# A minibinder against a bacterial cupin domain protein

Target, a bacterial cupin domain protein: MVGREKRPLGDIFELSNFGVNLTRLIPGACSALRHAHSKQDEFVYILVGCPVLITDQGETLLSPGMCAGFKAGTGNGHQLVNRANEDVLYLEVGDRTAGDSATYPDDDLQAALDNDGEWQFLHKNGTPY

Starting minibinder, 63 residues: RIVIANETDKDGSTILISLDWVPADDGELHLSLILEFTQNLGNGRTRVRKLYFDLKTDEIKVQ

In silico complex, binder last:
């Protein structure tokens, strides 16, 4: 993602069940395409700046000290967008449950982990890119 | 001190994620993100390692 810097802090400790990431968004940047996981939960905690959280329910401005959780299997797509003039910094904890898939409400895209643990990206009709 | 998350890995090791004010080299307290990793060494033994991310300076220290 353009203007996104992700630091995988959890890898320093070789964590396996979950990732712990420190992510910086410059003005205009996004956390990811808006998406929902089938098996992997996500949690975000805002450290600096004020991103906009976009879900199926709408848009919510967050600020430092606020957090959000994204339970797997709901189908509720989520995304953080930095629409401000300052950098955003947030902590993200995400589990690493095998066999996960992702849907992308706003894009012609779906994804699934294969048997080797690699993400495979497809059109919504199931054909390869 | 604000606890953000406390999680357990496959081998019984844990990570505690928190925010706190930490003494810095300039003689002041800096708000810092702290990852406290408690490693399960087996036989009832543990080892604690800490990572500090200084929110003012963007510096990382691992102990």
């Amino acid at each position: 993602m353009v203007g996104r810097e992700k630091r995988p802090l959890g890898d320093i400790f070789e964590l396996s069940n979950f990732g712990v990431n420190l992510t910086r968004l410059i003005p205009g940047a996004c956390s990811a395409l808006r998406h929902a996981h089938s098996k992997q939960d996500e949690f975000v905690y805002i450290l600096v700046g004020c991103p906009v959280l976009i879900t199926d329910q709408g848009e919510t401005l967050l600020s430092p000290g606020m957090c959000a959780g994204f339970k797997a299997g709901t189908g509720n797509g989520h995304q953080l967008v930095n629409r401000a003039n300052e950098d955003v910094l947030y902590l993200e904890v995400g589990d690493r449950t095998a066999g996960d898939s992702a849907t992308y409400p706003d894009d012609d895209l779906q994804a699934a982990l294969d048997n080797d643990g690699e993400w495979q990206f497809l059109h919504k009709n199931g054909t390869p890119y | 001190r604000i606890v953000i998350a406390n999680e357990t890995d496959k081998d019984g090791s844990t990570i505690l994620i928190s925010l706190d004010w930490v003494p810095a080299d300039d003689g002041e307290l800096h708000l810092s993100l702290i990852l406290e990793f408690t490693q399960n060494l087996g036989n009832g033994r543990t080892r604690v390692r800490k990572l500090y991310f200084d929110l003012k300076t963007d510096e990382i220290k691992v102990q």

The site on the target was largely hydrophobic. Its strands supplied Phe18, Val20, Leu22, Phe43, Tyr45, Leu47, Leu89, Leu91 and Val93, and a helix added Leu9, Ile12 and Phe13. Polar partners included target Arg7, Arg24 and the loop from Leu15 to Asn17. All structures and outcomes here came from a structural model and remain unverified by experiment.

Each variant carried two replacements and was compared with the parent sequence, meaning the best design up to that point.

## The first strand and the helix-facing surface

Computed binding went up sharply with p.Glu7Leu and p.Leu29Ile. On the binder's first strand, Glu7 had rested against target Phe18; leucine kept that contact and also reached target Val93. Binder position 29, on the third strand, had no steady contact either way, so the gain probably came from exchanging a charge for a hydrocarbon among nonpolar neighbours. Both replacements were carried forward.

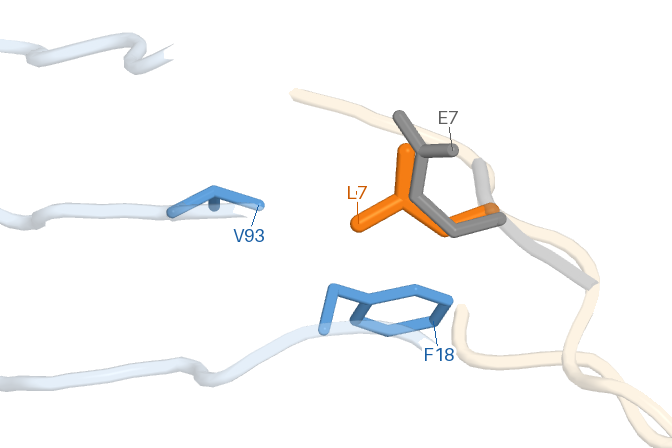
The p.Glu7Leu replacement, with the old side chain in gray, the new one in orange and target Phe18 and Val93 in blue. Each close-up shows one of several predicted models, with close polar atoms joined by dashes; the text goes by what most predictions agree on, which may be fewer bonds.

Combining p.Leu7Met with p.Phe37Gln left computed binding about level, and the parent sequence stayed. Methionine, also nonpolar, covered target Phe18 and Val93 as leucine had. On the binder's third strand, Gln37 lost target Leu15 but still touched target Phe13 and hydrogen-bonded to its backbone. Binder Arg49 also bonded to the backbone of target Ile12, so polar contacts may have offset the lost packing.

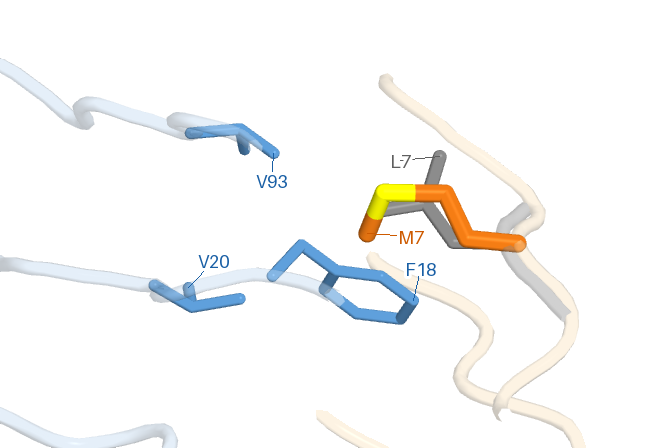
The p.Leu7Met replacement beside target Phe18, Val20 and Val93.

The variant with p.Leu7Val and p.Leu35Ser was far less likely to bind, by the model. It could not be placed on the target with confidence, leaving no new contacts to interpret. Binder Leu35, on the third strand, had lain against target Leu9 and Phe13. A small polar serine there, with a shorter side chain at binder position 7, plausibly removed too much hydrophobic surface.

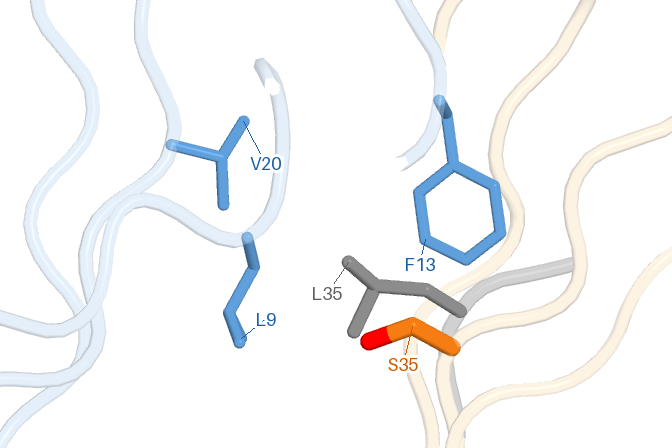
The p.Leu35Ser replacement with target Leu9, Phe13 and Val20.

## Around target Leu22 and the arginines

With p.Phe53Glu and p.Asp58Glu, computed binding fell steeply. Phe53, on the binder's fourth strand, had covered target Leu22 and Leu89. Glutamate formed a salt bridge with target Arg7 but lost Leu89, while fifth-strand Glu58 preserved the bridge to target Arg24. The likelier cause was trading a ring for a charge beside the target's leucines.

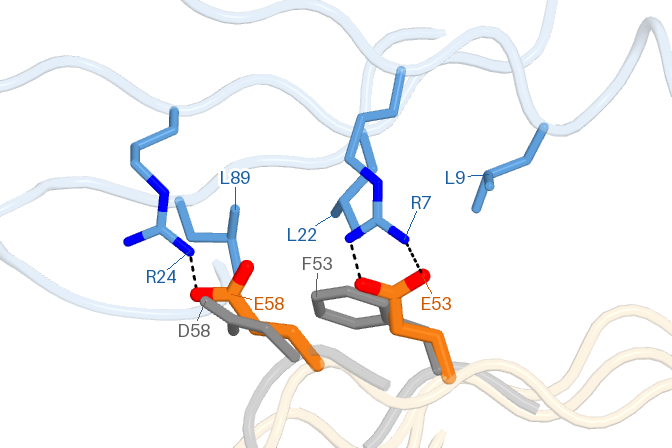
The p.Phe53Glu and p.Asp58Glu replacements among target Arg7, Leu22, Arg24 and Leu89.

The pair p.Ser18Tyr and p.Phe53Tyr raised computed binding and entered the parent sequence. Binder Tyr53 kept a ring against target Leu22 and Leu89 and added a hydrogen bond to target Arg24, while binder Val62 gained contact with target Ile12. Tyrosine seemed suited to this border between nonpolar and charged surface. Tyr18, on the binder's second strand, made no steady contact, though an indirect contribution remained possible.

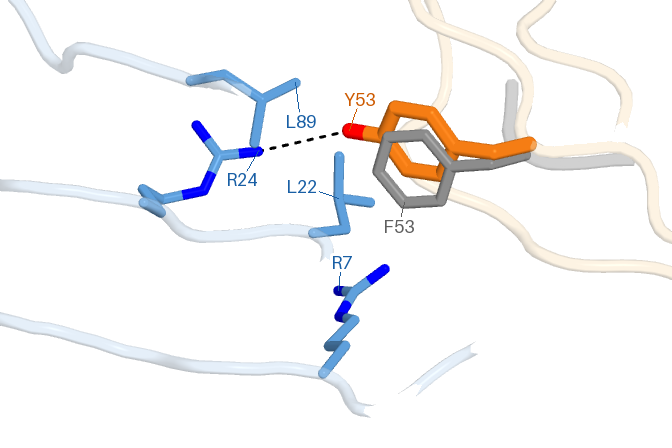
The p.Phe53Tyr replacement with target Arg7, Leu22, Arg24 and Leu89.

By the model, p.Asp9His with p.Tyr53Gln made binding much less likely. First-strand Asp9 had hydrogen-bonded to the backbone of target Ser16 and Asn17; histidine still bonded to these residues, but no longer to their backbone. Binder Gln53 bonded to target Arg7 while giving up target Leu89 and Arg24. Either change could have accounted for the drop.

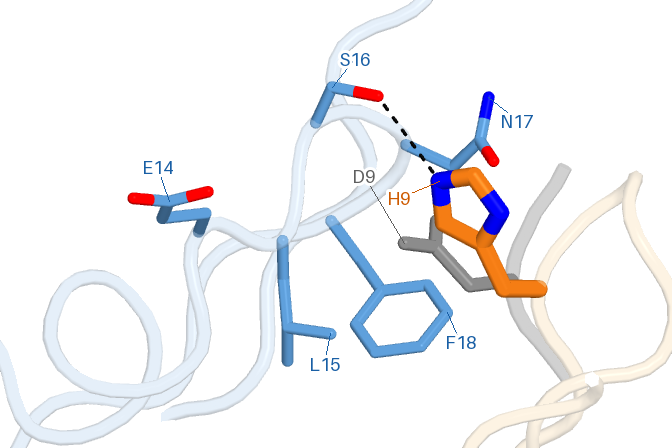
The p.Asp9His replacement beside target Leu15, Ser16, Asn17 and Phe18.

## The target's hydrophobic strands and helix

Computed binding went down with p.Ile4Leu and p.Tyr53Met. On the binder's first strand, Leu4 retained target Tyr45 and Leu91 but missed Phe43. Binder Met53 held only target Leu22, losing Leu89 and the bond to Arg24. Both new side chains were nonpolar, which suggested that shape or hydrogen bonding mattered too.

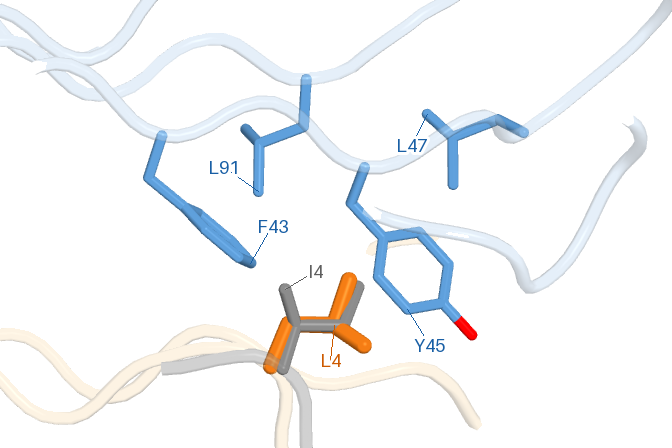
The p.Ile4Leu replacement near target Phe43, Tyr45, Leu47 and Leu91.

Introducing p.Ile17Val and p.Leu51Phe lowered computed binding. The shorter Val17, on the binder's second strand, kept target Leu91 but lost Val20. Fourth-strand Phe51 met target Leu9, Ile12 and Phe13 just as leucine had, so its bulk reached no new partner. Binder Asp58 also lost its hold on target Arg7, perhaps through a shift to accommodate the ring.

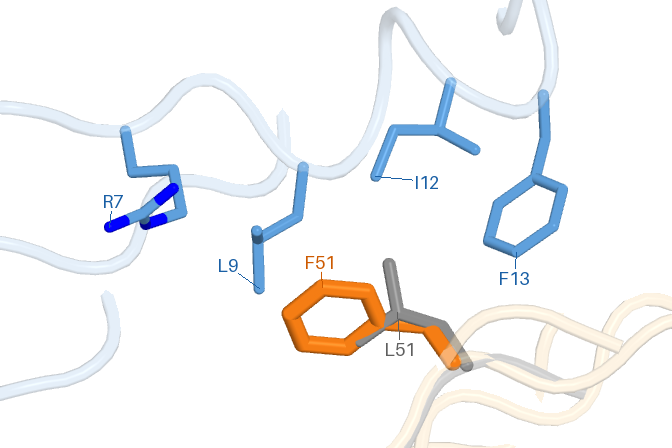
The p.Leu51Phe replacement with target Arg7, Leu9, Ile12 and Phe13.

## The edges of the site

Together, p.Ile2Glu and p.Thr8Ile made little difference to computed binding and were not kept. Both lay on the binder's first strand. Glu2 turned a glancing contact with target Tyr45 into a hydrogen bond, without evident benefit. Binder position 8 bonded to target Asn17 through its backbone, which isoleucine could do as well as threonine.

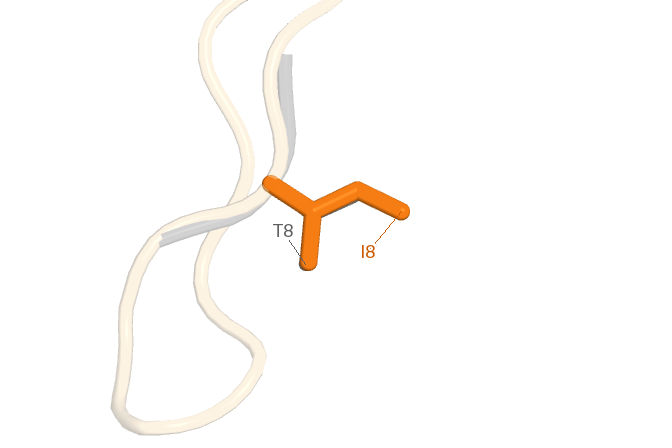
The p.Thr8Ile replacement, with no target residue near enough to draw.

The replacements p.Leu55Val and p.Asp58Tyr sent computed binding far down. Binder loop position 55 only grazed the target in either form. Binder Asp58, however, had formed salt bridges with target Arg7 and Arg24, and neutral tyrosine retained only the backbone bond to Arg7. Binder Tyr53 also lost its bond to target Arg24. Removing the negative charge was the more plausible cause.

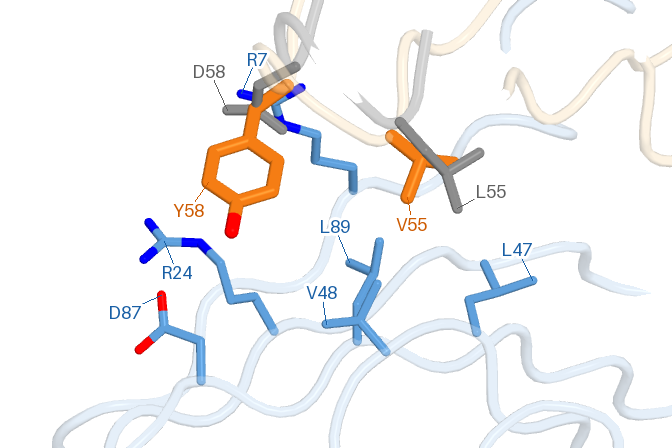
The p.Asp58Tyr and p.Leu55Val replacements with target Arg7, Arg24, Leu47, Val48 and Leu89.

A variant bearing p.Ile15Leu and p.Phe37Tyr was about as likely to bind as the parent sequence, by the model, and was set aside. At second-strand position 15, leucine kept target Phe13 but lost target Leu15 and Phe18. Binder Tyr37 preserved the ring's contacts with target Phe13 and Leu15. Hydrogen bonds elsewhere were both gained and lost, possibly balancing out.

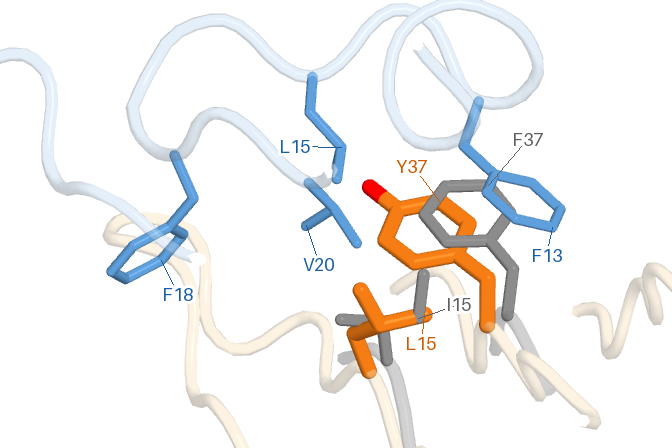
The p.Ile15Leu and p.Phe37Tyr replacements beside target Phe13, Leu15, Phe18 and Val20.

After p.Lys10Ser and p.Arg49Lys, computed binding was essentially unchanged, and the parent sequence stood. The binder's loop residue Lys10 had leaned on target Ser16, and its fourth-strand Arg49 on target Phe13. Both contacts became marginal with the shorter side chains, suggesting that neither contributed much.

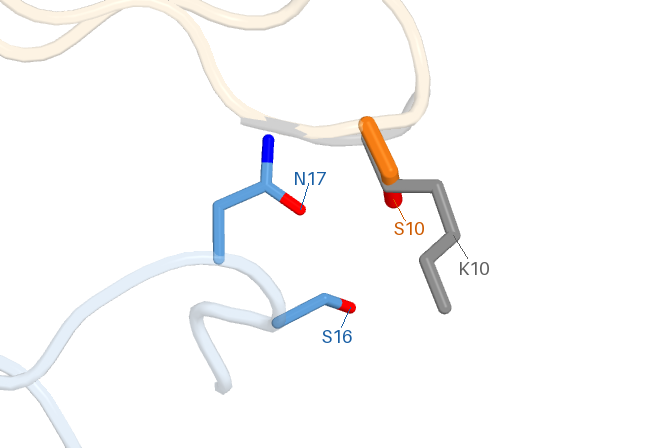
The p.Lys10Ser replacement near target Ser16 and Asn17.

## The central packing and its charged border

Binding became less likely in the model with p.Ile17Leu and p.Leu51Val. Binder Leu17 still reached target Val20 and Leu91, whereas binder Val51 kept target Ile12 and Phe13 but fell short of Leu9. Thinner packing on the helix was a reasonable explanation, although binder Leu33 also moved from target Leu47 to Leu91.

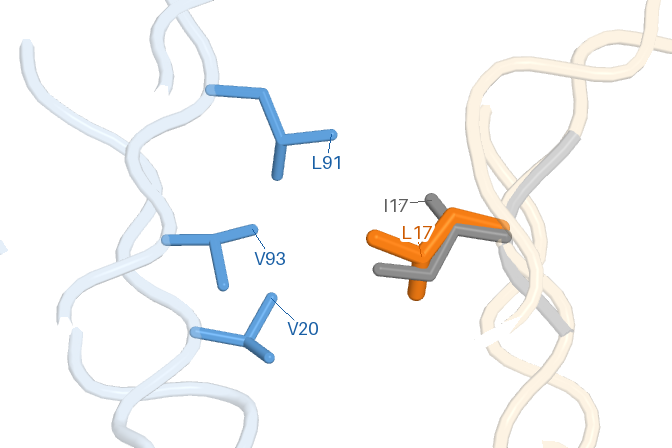
The p.Ile17Leu replacement with target Val20, Leu91 and Val93.

The combination of p.Lys10Glu and p.Asp58Glu held computed binding steady and was not adopted. Binder Glu10 only brushed the target loop. Binder Glu58 lost target Arg7 but maintained the salt bridge to Arg24, apparently the more important partner. This tolerance also pointed to p.Phe53Glu as the main liability when it was paired with p.Asp58Glu earlier.

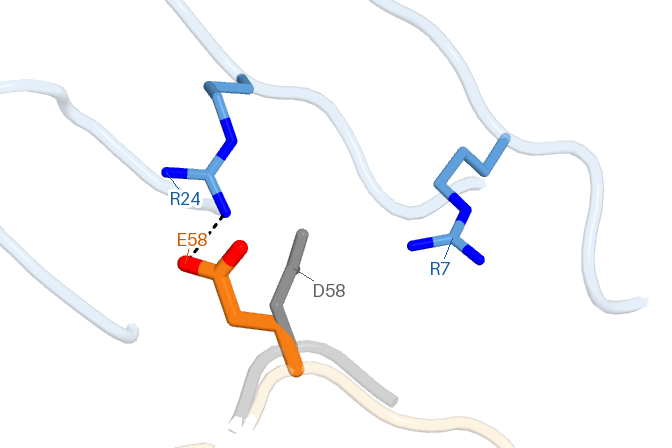
The p.Asp58Glu replacement with target Arg7 and Arg24.

## The target loop and neighbouring Phe18

Computed binding rose with p.Asp9Glu and p.Ile15Val, and both joined the parent sequence. Longer by a methylene, binder Glu9 extended its hydrogen bonding along the target backbone from Ser16 and Asn17 to Phe18. A backbone bond to target Asn17 passed from binder Thr8 to Lys10. The smaller binder Val15 kept only target Leu15, and binder Ile17 lost target Val20, so glutamate's reach seemed the likelier source of the gain.

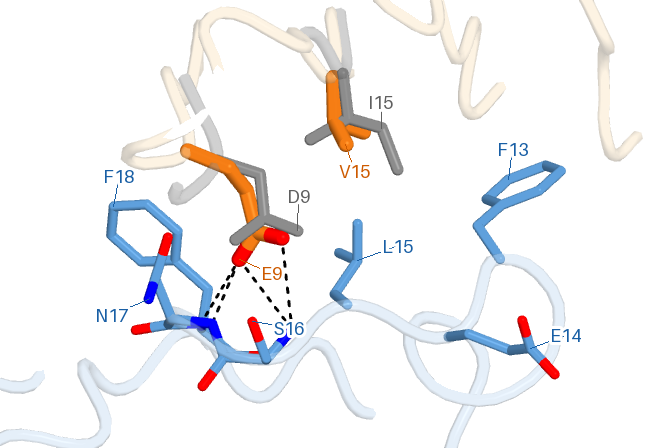
The p.Asp9Glu and p.Ile15Val replacements along target Phe13 through Phe18.

Pairing p.Glu9Ile with p.Tyr53Phe brought a large fall in computed binding. Binder Ile9, whose side chain cannot hydrogen-bond, left the target loop and touched only target Phe18. Binder Phe53 still covered target Leu22 and Leu89 but lacked the bond to Arg24. Since phenylalanine had served in earlier parent sequences, the lost loop bonds probably explained much of the fall.

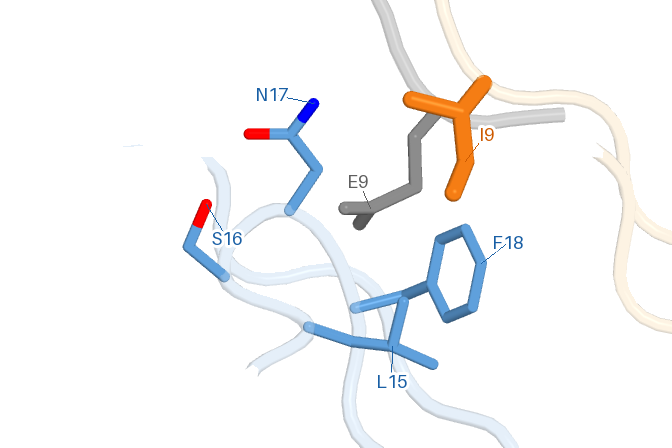
The p.Glu9Ile replacement beside target Leu15, Ser16, Asn17 and Phe18.

The model rated the variant with p.Ile4Phe and p.Leu7Ile far less likely to bind. Binder Phe4 exchanged target Phe43 for Leu91, binder Ile7 lost target Val93, and binder Glu9 slipped off target Leu15 and Ser16. A bulky ring and a side chain branched near the backbone may together have unseated the first strand.

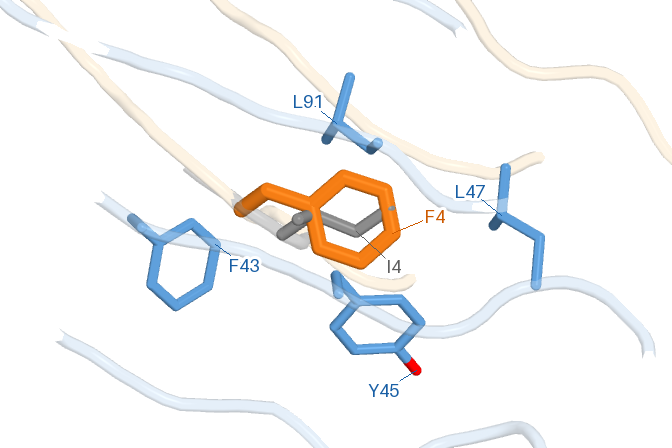
The p.Ile4Phe replacement among target Phe43, Tyr45, Leu47 and Leu91.

With p.Leu7Ile and p.Leu51Val, computed binding declined. Binder Ile7 again missed target Val93, binder Val51 missed target Leu9, and binder Glu9 lost the same loop contacts. That recurring loss implicated p.Leu7Ile, although neither replacement was tested alone.

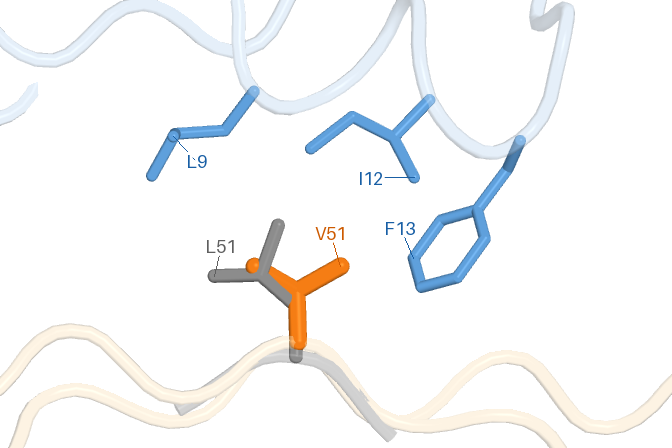
The p.Leu51Val replacement with target Leu9, Ile12 and Phe13.

## The whole interface

The best design carried p.Glu7Leu, p.Asp9Glu, p.Ile15Val, p.Ser18Tyr, p.Leu29Ile and p.Phe53Tyr. By the model, it was far more likely to bind than the starting minibinder, and its interface was confidently predicted.

Final sequence: RIVIANLTEKDGSTVLIYLDWVPADDGEIHLSLILEFTQNLGNGRTRVRKLYYDLKTDEIKVQ

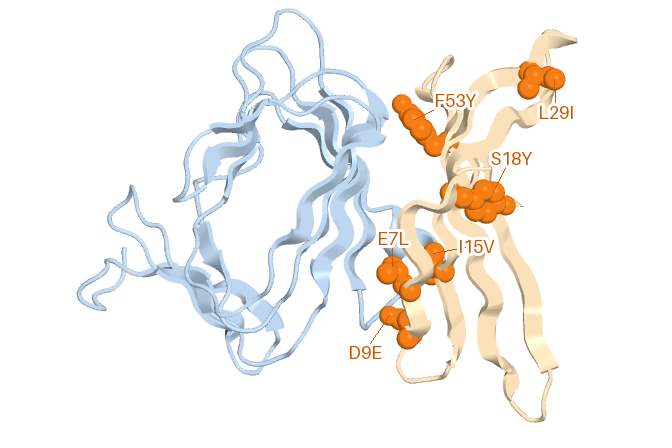
The final complex, with the target in pale blue, the binder in pale orange and side chains differing from the start as orange spheres.

The predictions favored a closely fitted hydrophobic face with polar anchors at its borders, although paired replacements left individual contributions inferred. On that face, they favored binder Leu7 or methionine spanning target Phe18 and Val93, binder Ile4 against target Phe43 and Tyr45, binder Ile17 on target Leu91, and binder Leu35 and Leu51 against the helix. At the borders, they favored binder Glu9 along the target loop's backbone, a ring at binder position 53 (preferably tyrosine) over target Leu22 and Leu89, and an acid at binder position 58 facing target Arg24.

Binder positions 2, 8, 10, 15, 37 and 49 appeared more forgiving. The predictions argued against valine or isoleucine at binder position 7, histidine or isoleucine at 9, serine at 35, and a larger or smaller side chain at 51. They also disfavored losing the ring at 53 or the negative charge at 58.